Fitting a nanobody to an HxlR family regulator

The site on this bacterial HxlR family transcriptional regulator poses a mixed chemical problem. Its helices expose a tryptophan and other nonpolar side chains among polar and charged ones, with a loop alongside. A binder must cover the oily surface without stranding groups that need water or a hydrogen-bond partner.

Target sequence: MQTWSAGWTAGSRGPLEGDSQGGAADRAREIVGRVGDKWTVAVVHALGNGPLRFTEIRRGVDGISQRMLTTTLRALERDGLVLRTVYPEIPPRVDYELTPVGRSLLDTLWLLMNWAVVHTEDIDRARREYDAK

Starting nanobody: QVQLQESGGGLVQAGGSLRLSCAASGSIFNIFAMGWYRQAPGKEREFVAAILGGGSTYYADSVKGRFTISRDNAKNTVYLQMNSLKPEDTAVYYCAVFRLGATLKVYWGQGTQVTVSS

Structure prediction before any mutation:
Amino acid sequence: MQTWSAGWTAGSRGPLEGDSQGGAADRAREIVGRVGDKWTVAVVHALGNGPLRFTEIRRGVDGISQRMLTTTLRALERDGLVLRTVYPEIPPRVDYELTPVGRSLLDTLWLLMNWAVVHTEDIDRARREYDAK
Amino acid sequence: QVQLQESGGGLVQAGGSLRLSCAASGSIFNIFAMGWYRQAPGKEREFVAAILGGGSTYYADSVKGRFTISRDNAKNTVYLQMNSLKPEDTAVYYCAVFRLGATLKVYWGQGTQVTVSS
Repeated sequence: MQTWSAGWTAGSRGPLEGDSQGGAADRAREIVGRVGDKWTVAVVHALGNGPLRFTEIRRGVDGISQRMLTTTLRALERDGLVLRTVYPEIPPRVDYELTPVGRSLLDTLWLLMNWAVVHTEDIDRARREYDAK
Repeated sequence: QVQLQESGGGLVQAGGSLRLSCAASGSIFNIFAMGWYRQAPGKEREFVAAILGGGSTYYADSVKGRFTISRDNAKNTVYLQMNSLKPEDTAVYYCAVFRLGATLKVYWGQGTQVTVSS
């Protein structure tokens, strides 16, 4: 079970620098940006059923180029969201899989998608009211 | 495009059980999640249950412990086992498939009626 908590009390934040020098704020912005990046989300999703090889991921992510998949996987590995494992076979087998943190991101994407689905009618109604002005 | 075929709805007495199924066909690559939503007359559609590709499951609080979602990946079919049914469970149940390619797309079944009599 995942819970959201505000483990932060009011006034504990330093005022002089705001978030401009905060590493945690920068990483939060980067992760939120990844939720909006179609290739990152698509690759994380493709790995949701377990480990895959590069070519299997590429087949599962429609329209992604080899260069873009390479860049995306490197970024995900660097952030600890994807684990790359090399097996000493001939030729070598390389598998990619979600780490536990990467799996947690997939769960977060589900919560966002479900939120959007549940609120579709509310959003559409609000848009119609706005556009009628 | 994704086509969804729902089955298993019907009339059942309170305390009874039903099993819904939903088979997905067509352009079914990149299915992120499959699940069920329901809508009773005069009410908004509400989430019931979902299963993600990796096997993680989610349930609305109102159905936890009574409903079980499962998936047969080879058949791209999701099942909803509904036990200990209550009159409050009466609704049209919609299968939903979340496909995540270049964009997120949600596909809906036509719905199957579940009626729980007291």

Numbering is sequential along each chain, rather than by an antibody scheme. All structures and outcomes here are a model's predictions, not laboratory measurements. Each trial mutates the incumbent, the best design so far, and is compared with it. Mutations always refer to the binder.

Problem 1. What do F32S in CDR1 and G53Y in CDR2 do together?

Solution. Predicted binding is about the same. Phe32 lies against the target's His45, Leu106, Leu109, Trp110 and Met113, whereas serine only grazes His45 and Asn49. Tyr53 rests on target Asn49, and binder Asn30 settles against target Gly60. These gains may offset the lost ring. The incumbent stays.

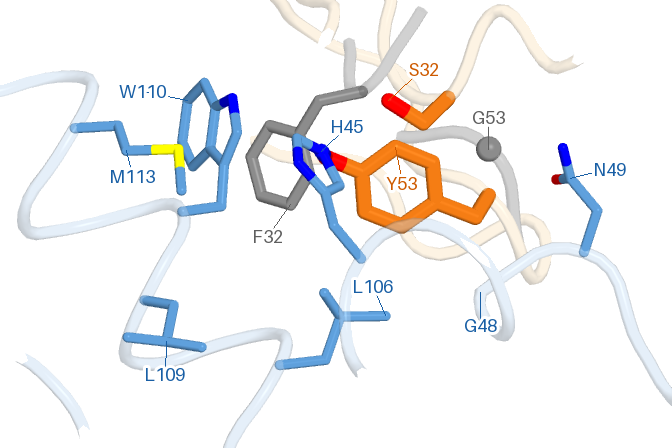
F32S and G53Y near target His45, Asn49 and Trp110, with old side chains gray, new ones orange and target residues blue. Each close-up shows one of several predicted models, with close polar atoms joined by dashes; the text follows the consensus of the predictions, so the two can differ.

Problem 2. How does F29D in CDR1 fare?

Solution. Predicted affinity holds steady. Phe29 only brushes target Gly60, so little is lost. Aspartate sits near the like charge of target Asp62, but water may screen the repulsion. The mutation is dropped.

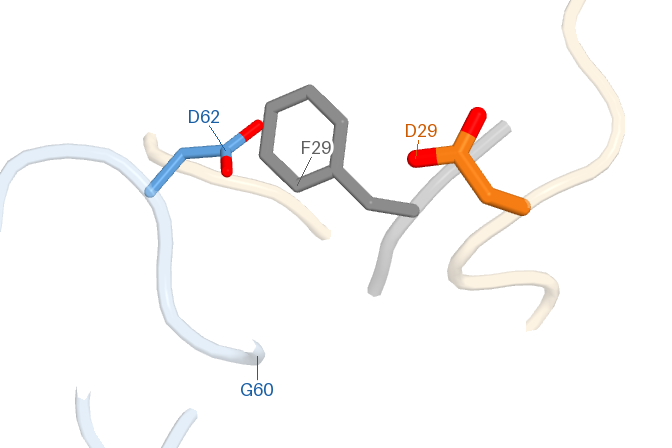
F29D beside target Gly60 and Asp62.

Problem 3. What follows from I31Y in CDR1?

Solution. The design comes out level in the prediction. Ile31 hydrogen-bonds to target His45 through its backbone, while tyrosine makes only slight contact there. That bond appears dispensable, and the incumbent stands.

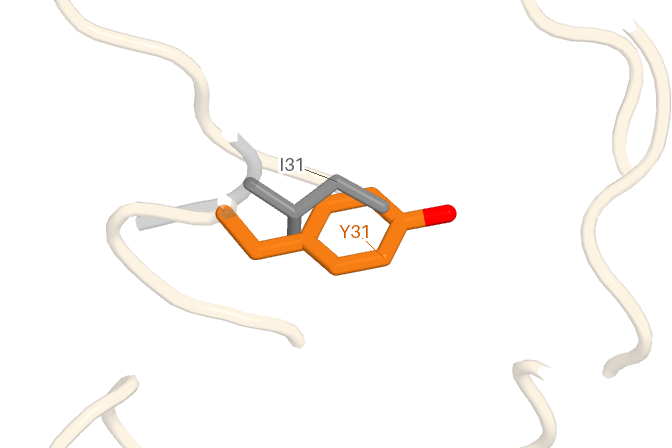
I31Y, with the old binder overlaid on the new pose and no target residue near enough to draw.

Problem 4. What happens with Y58L in CDR2 and F98N in CDR3?

Solution. This is a far poorer predicted binder. Tyr58 hydrogen-bonds to target Asp107 and covers Trp110, while Phe98 touches Trp110 and Val117. The mutant cannot be placed reliably, so its contacts are unknown. Removing both rings from the tryptophan is a plausible cause, though neither mutation can be blamed alone. Both are discarded.

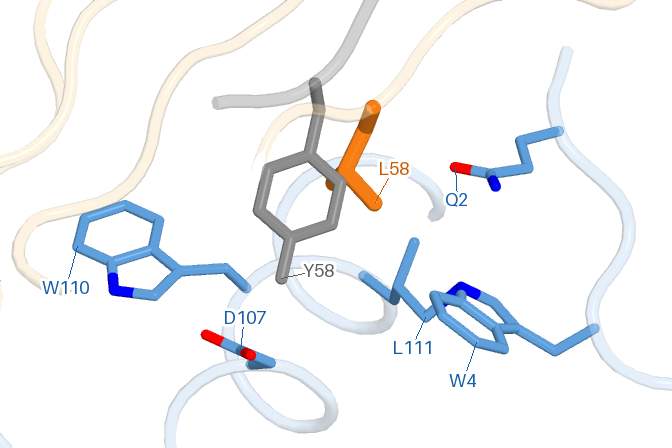
Y58L with target Asp107, Trp110 and Leu111.

Problem 5. How do F32T in CDR1 and G54S in CDR2 compare?

Solution. Predicted affinity is essentially unchanged. Of Phe32's partners, threonine keeps only target His45. Ser54, like glycine, merely skims the target near Gly48 and Arg103. Again the ring at 32 seems less important than its contacts suggest. Neither mutation is kept.

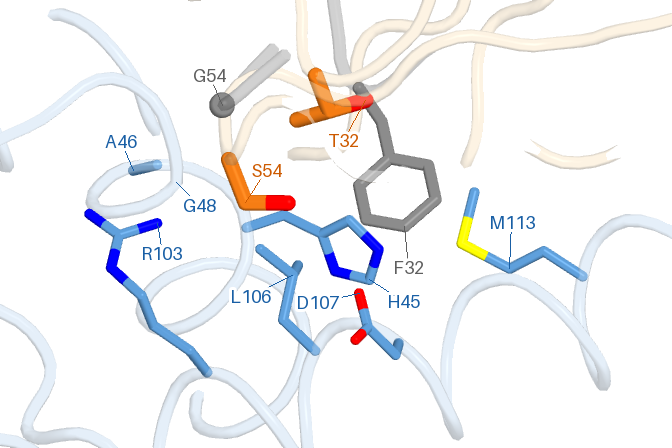
F32T and G54S near target His45, Gly48, Arg103 and Met113.

Problem 6. What comes of F29W in CDR1 with L52V in CDR2?

Solution. The variant ties with the incumbent in the prediction. Trp29 grazes target Asp62 instead of Gly60. Val52 still reaches target Trp110, so a shorter aliphatic side chain apparently suffices. The incumbent remains.

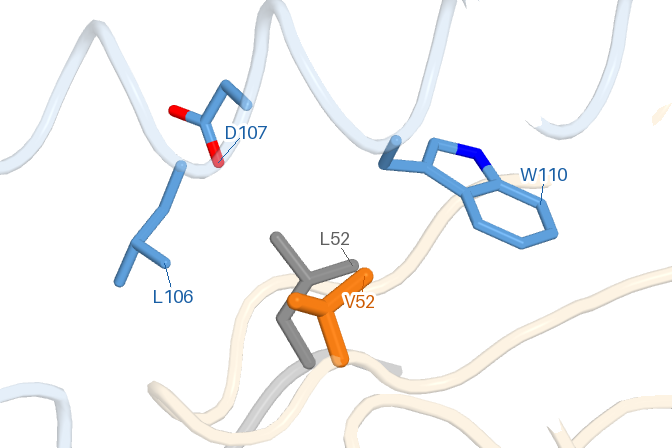
L52V facing target Leu106, Asp107 and Trp110.

Problem 7. Does L104M in CDR3 change the prediction?

Solution. Predicted binding is much as before. Methionine meets target Met113 more loosely than leucine does, and the pose shifts. Binder Leu100 gains target Ala42 while Phe32 loses target Leu109, perhaps an even trade. Leucine stays.

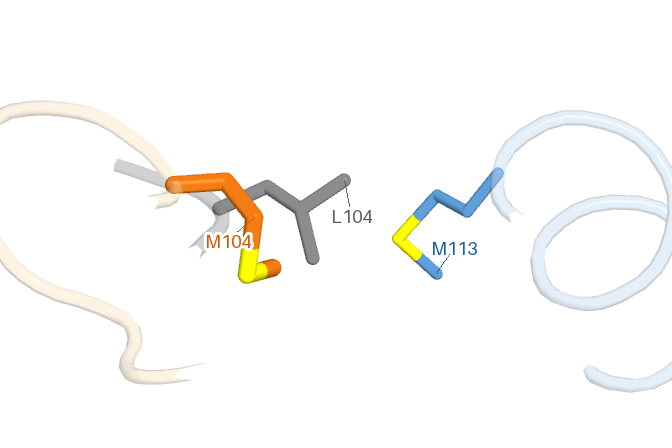
L104M beside target Met113.

Problem 8. What about F29K in CDR1 with A102E in CDR3?

Solution. Predicted affinity neither rises nor falls appreciably. Lys29 trades a faint touch on target Gly60 for one on Asp62, and Glu102, like alanine, only brushes target Lys38. Opposite charges approach without forming salt bridges, which may explain the lack of benefit. Both are dropped.

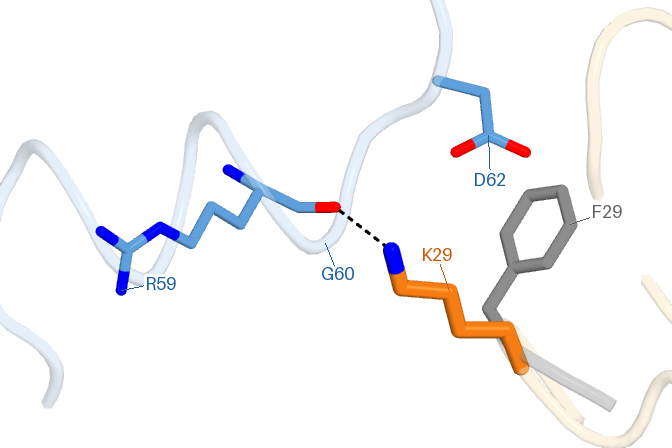
F29K near target Arg59, Gly60 and Asp62.

Problem 9. How do F32P in CDR1 and G101I in CDR3 fare?

Solution. The result is a comparable predicted binder. Proline retains target His45 but loses Phe32's nonpolar partners. Gly101 scarcely reaches target Ala42, whereas isoleucine leans on Val61 and Asp62 in the target's loop, possibly compensating. The incumbent holds.

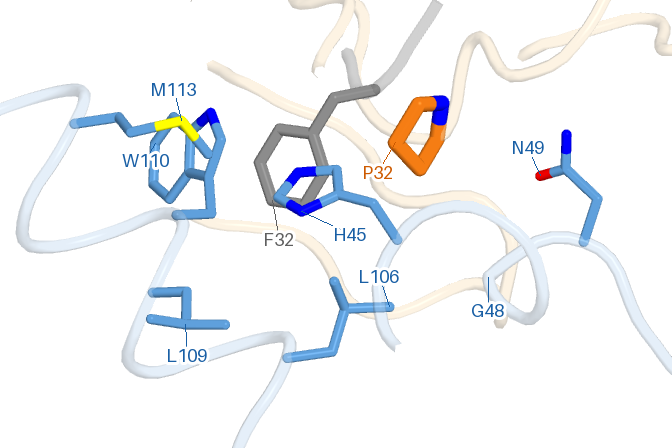
F32P near target His45, Leu106, Trp110 and Met113.

Problem 10. What is the effect of G53L in CDR2 with L100I in CDR3?

Solution. Predicted binding stays about level. Leu53 turns a faint contact with target Gly48 and Asn49 into a closer one. Ile100 keeps target Val41 and His45 but loses Met113, and binder Glu44 meets target Glu121. These small exchanges seem to cancel, and neither mutation is retained.

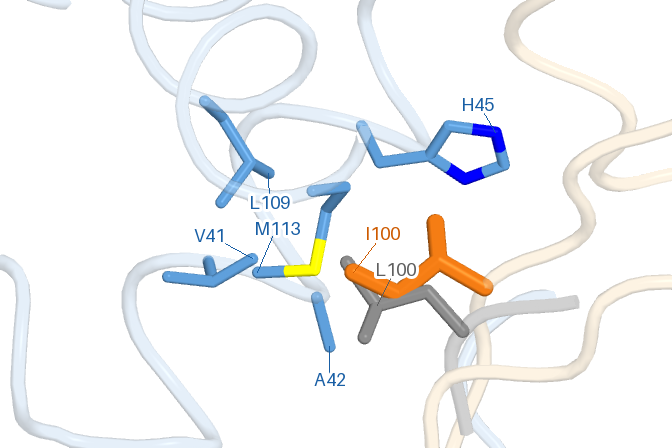
L100I near target Val41, His45 and Met113.

Problem 11. What do G53S and Y58F, both in CDR2, bring?

Solution. Predicted affinity rises. Ser53 skims target Gly48 and Asn49 much as glycine does. Phe58 gives up the hydrogen bond to target Asp107 but still lies against it and Trp110, and adds Leu111. The backbone of binder Leu100 also bonds to target His45. Wider nonpolar contact may outweigh the lost hydroxyl, though this trial cannot divide the credit. Both mutations enter the incumbent.

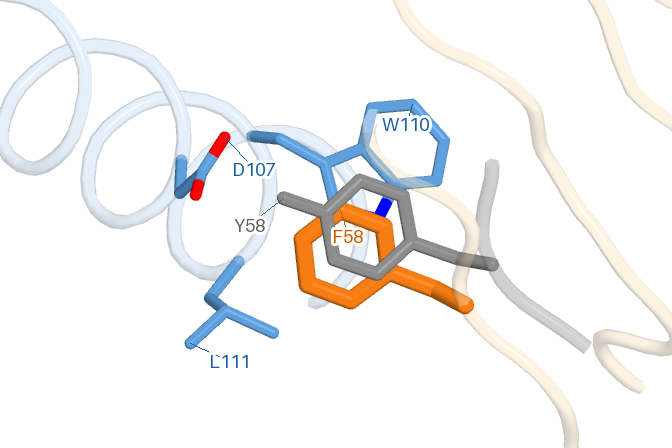
Y58F against target Asp107, Trp110 and Leu111.

Problem 12. How does I31L in CDR1 compare?

Solution. Predicted affinity is about equal. Both isomers hydrogen-bond to target His45 through the backbone, so side-chain branching seems to matter little. Isoleucine stays.

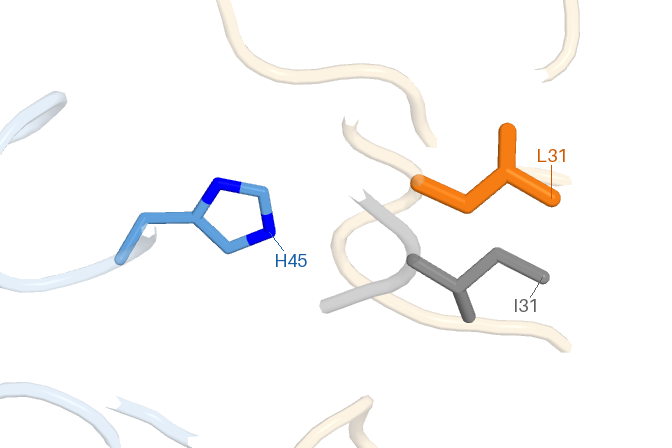
I31L beside target His45.

Problem 13. What results from F29W in CDR1 with L52F in CDR2?

Solution. Predicted binding is far weaker. Leu52 sits on target Asp107 and Trp110, but Phe52 lands on Met113, Asn114 and Val117 in a shifted pose. Position 29, previously without a steady contact, now meets target Glu56, Arg59 and Gly60, while binder Phe32 loses target Leu106 and Leu109. Since F29W is tolerated in trial 6, crowding by Phe52 is the likelier cause, though unproven. Both are rejected.

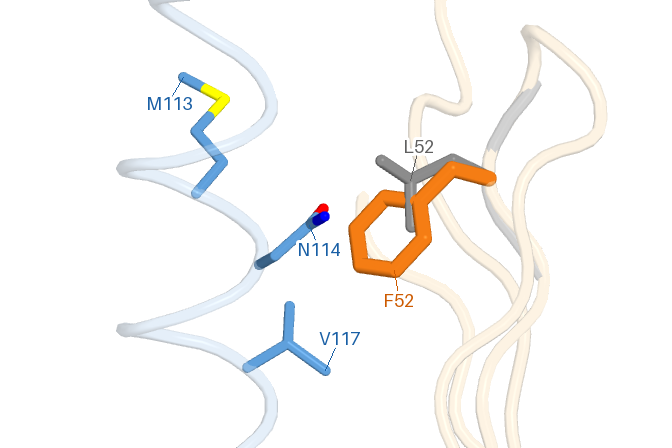
L52F near target Met113, Asn114 and Val117, with the old binder overlaid on the new pose.

Problem 14. What does S53G in CDR2 do?

Solution. The design comes out ahead in the prediction. Either residue only grazes target Gly48 and Asn49, but the backbones of binder Gly54 and Ile31 now hydrogen-bond to Gly48 and Asn49, respectively. Binder Asn30 loses its backbone bond to target His45, and Phe32 loses Leu106 and Leu109. Glycine may let the loop settle better than serine does. This reversion becomes the incumbent and leaves Y58F as the only difference from the start, so Phe58 earns the credit for trial 11.

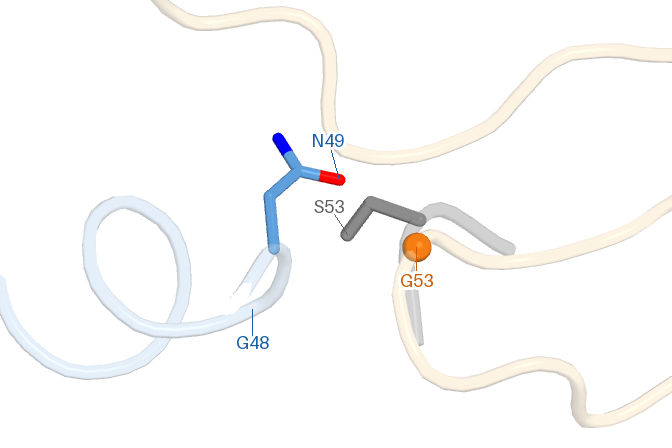
S53G beside target Gly48 and Asn49.

Problem 15. How do L52I in CDR2 and G101S in CDR3 fare?

Solution. Predicted binding is stronger. Ile52 keeps leucine's contacts with target Leu106 and Trp110 and adds Asp107. Where Gly101 makes only glancing contact, serine hydrogen-bonds to the backbone of target Gly60 and Asp62 and to the Asp62 side chain. Binder Ala102 also comes to rest on Asp62. A small hydroxyl plausibly suits this polar loop, but the mutations are not tested separately. Both are carried forward.

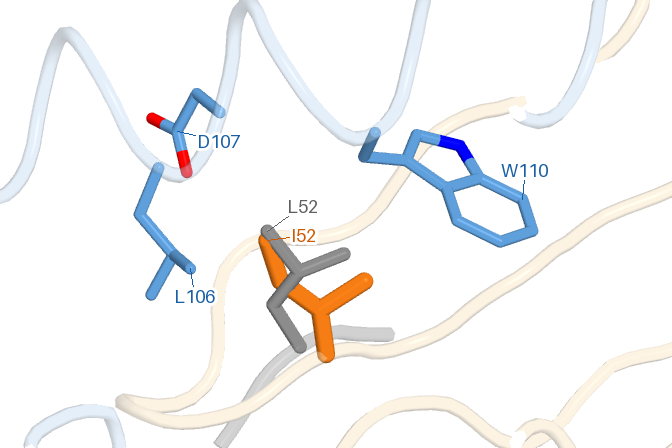
L52I against target Leu106, Asp107 and Trp110.

Problem 16. What happens with A33I in CDR1 and L100E in CDR3?

Solution. Predicted affinity falls sharply. Ile33 keeps alanine's contact with target Trp110 and adds Met113, which binder Phe98 also gains and Phe32 loses. Glu100 trades target Val41 for Ala42 and hydrogen-bonds to His45, while binder Ala102 leaves target Asp62. Burying a charge, crowding the tryptophan, or both could be responsible. The incumbent is retained.

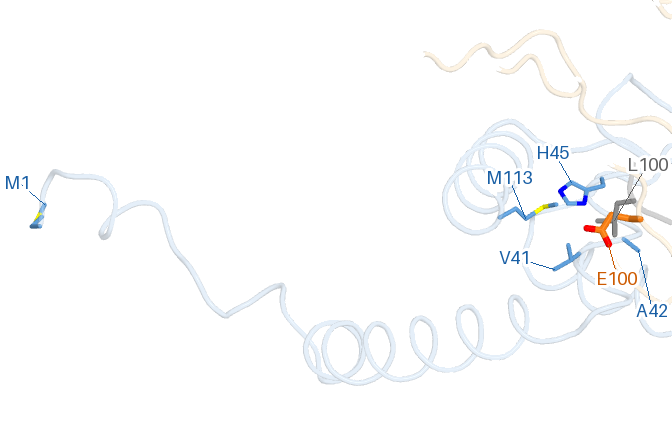
L100E near target Val41, Ala42, His45 and Met113.

The best design overall comes from trial 15 and carries L52I, Y58F and G101S. It is a far better predicted binder than the start, with a confidently modelled interface.

Final nanobody: QVQLQESGGGLVQAGGSLRLSCAASGSIFNIFAMGWYRQAPGKEREFVAAIIGGGSTFYADSVKGRFTISRDNAKNTVYLQMNSLKPEDTAVYYCAVFRLSATLKVYWGQGTQVTVSS

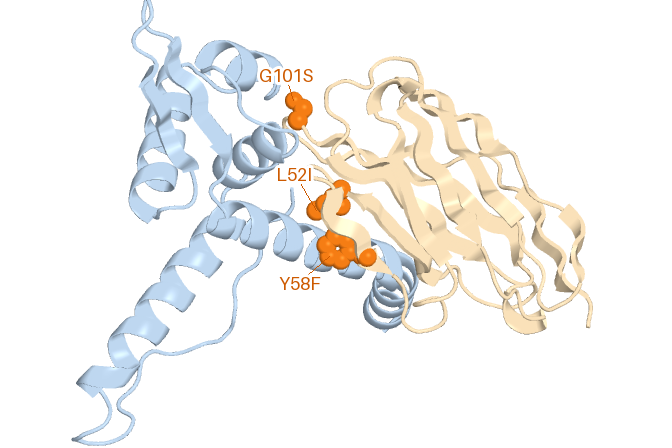
The final complex, with the target pale blue, the binder pale orange and side chains that differ from the start as orange spheres.

For this target, the predictions favor a close nonpolar cover over Trp110, supplied by binder Ala33, Phe47, Ala50, Ile52, Phe58 and Phe98. Position 58 does better with phenylalanine than tyrosine, and position 52 suits a branched aliphatic side chain. Nearby, binder Leu100 covers target Val41 and His45, while framework Tyr37 and Trp108 meet target Val117, although these framework residues are never varied.

Around that core, the predictions favor small residues and hydrogen bonds: glycine over serine at binder position 53, Gly54 bonding to target Gly48, Ser56 to target Asp107, and Ser101 to the loop at Gly60 and Asp62. Binder positions 29, 31 and 32 tolerate varied side chains without clear gain. The changes to avoid, each seen only within a pair, are losing the rings at 58 and 98, placing an aromatic ring at 52, and combining more bulk at 33 with a charge at 100.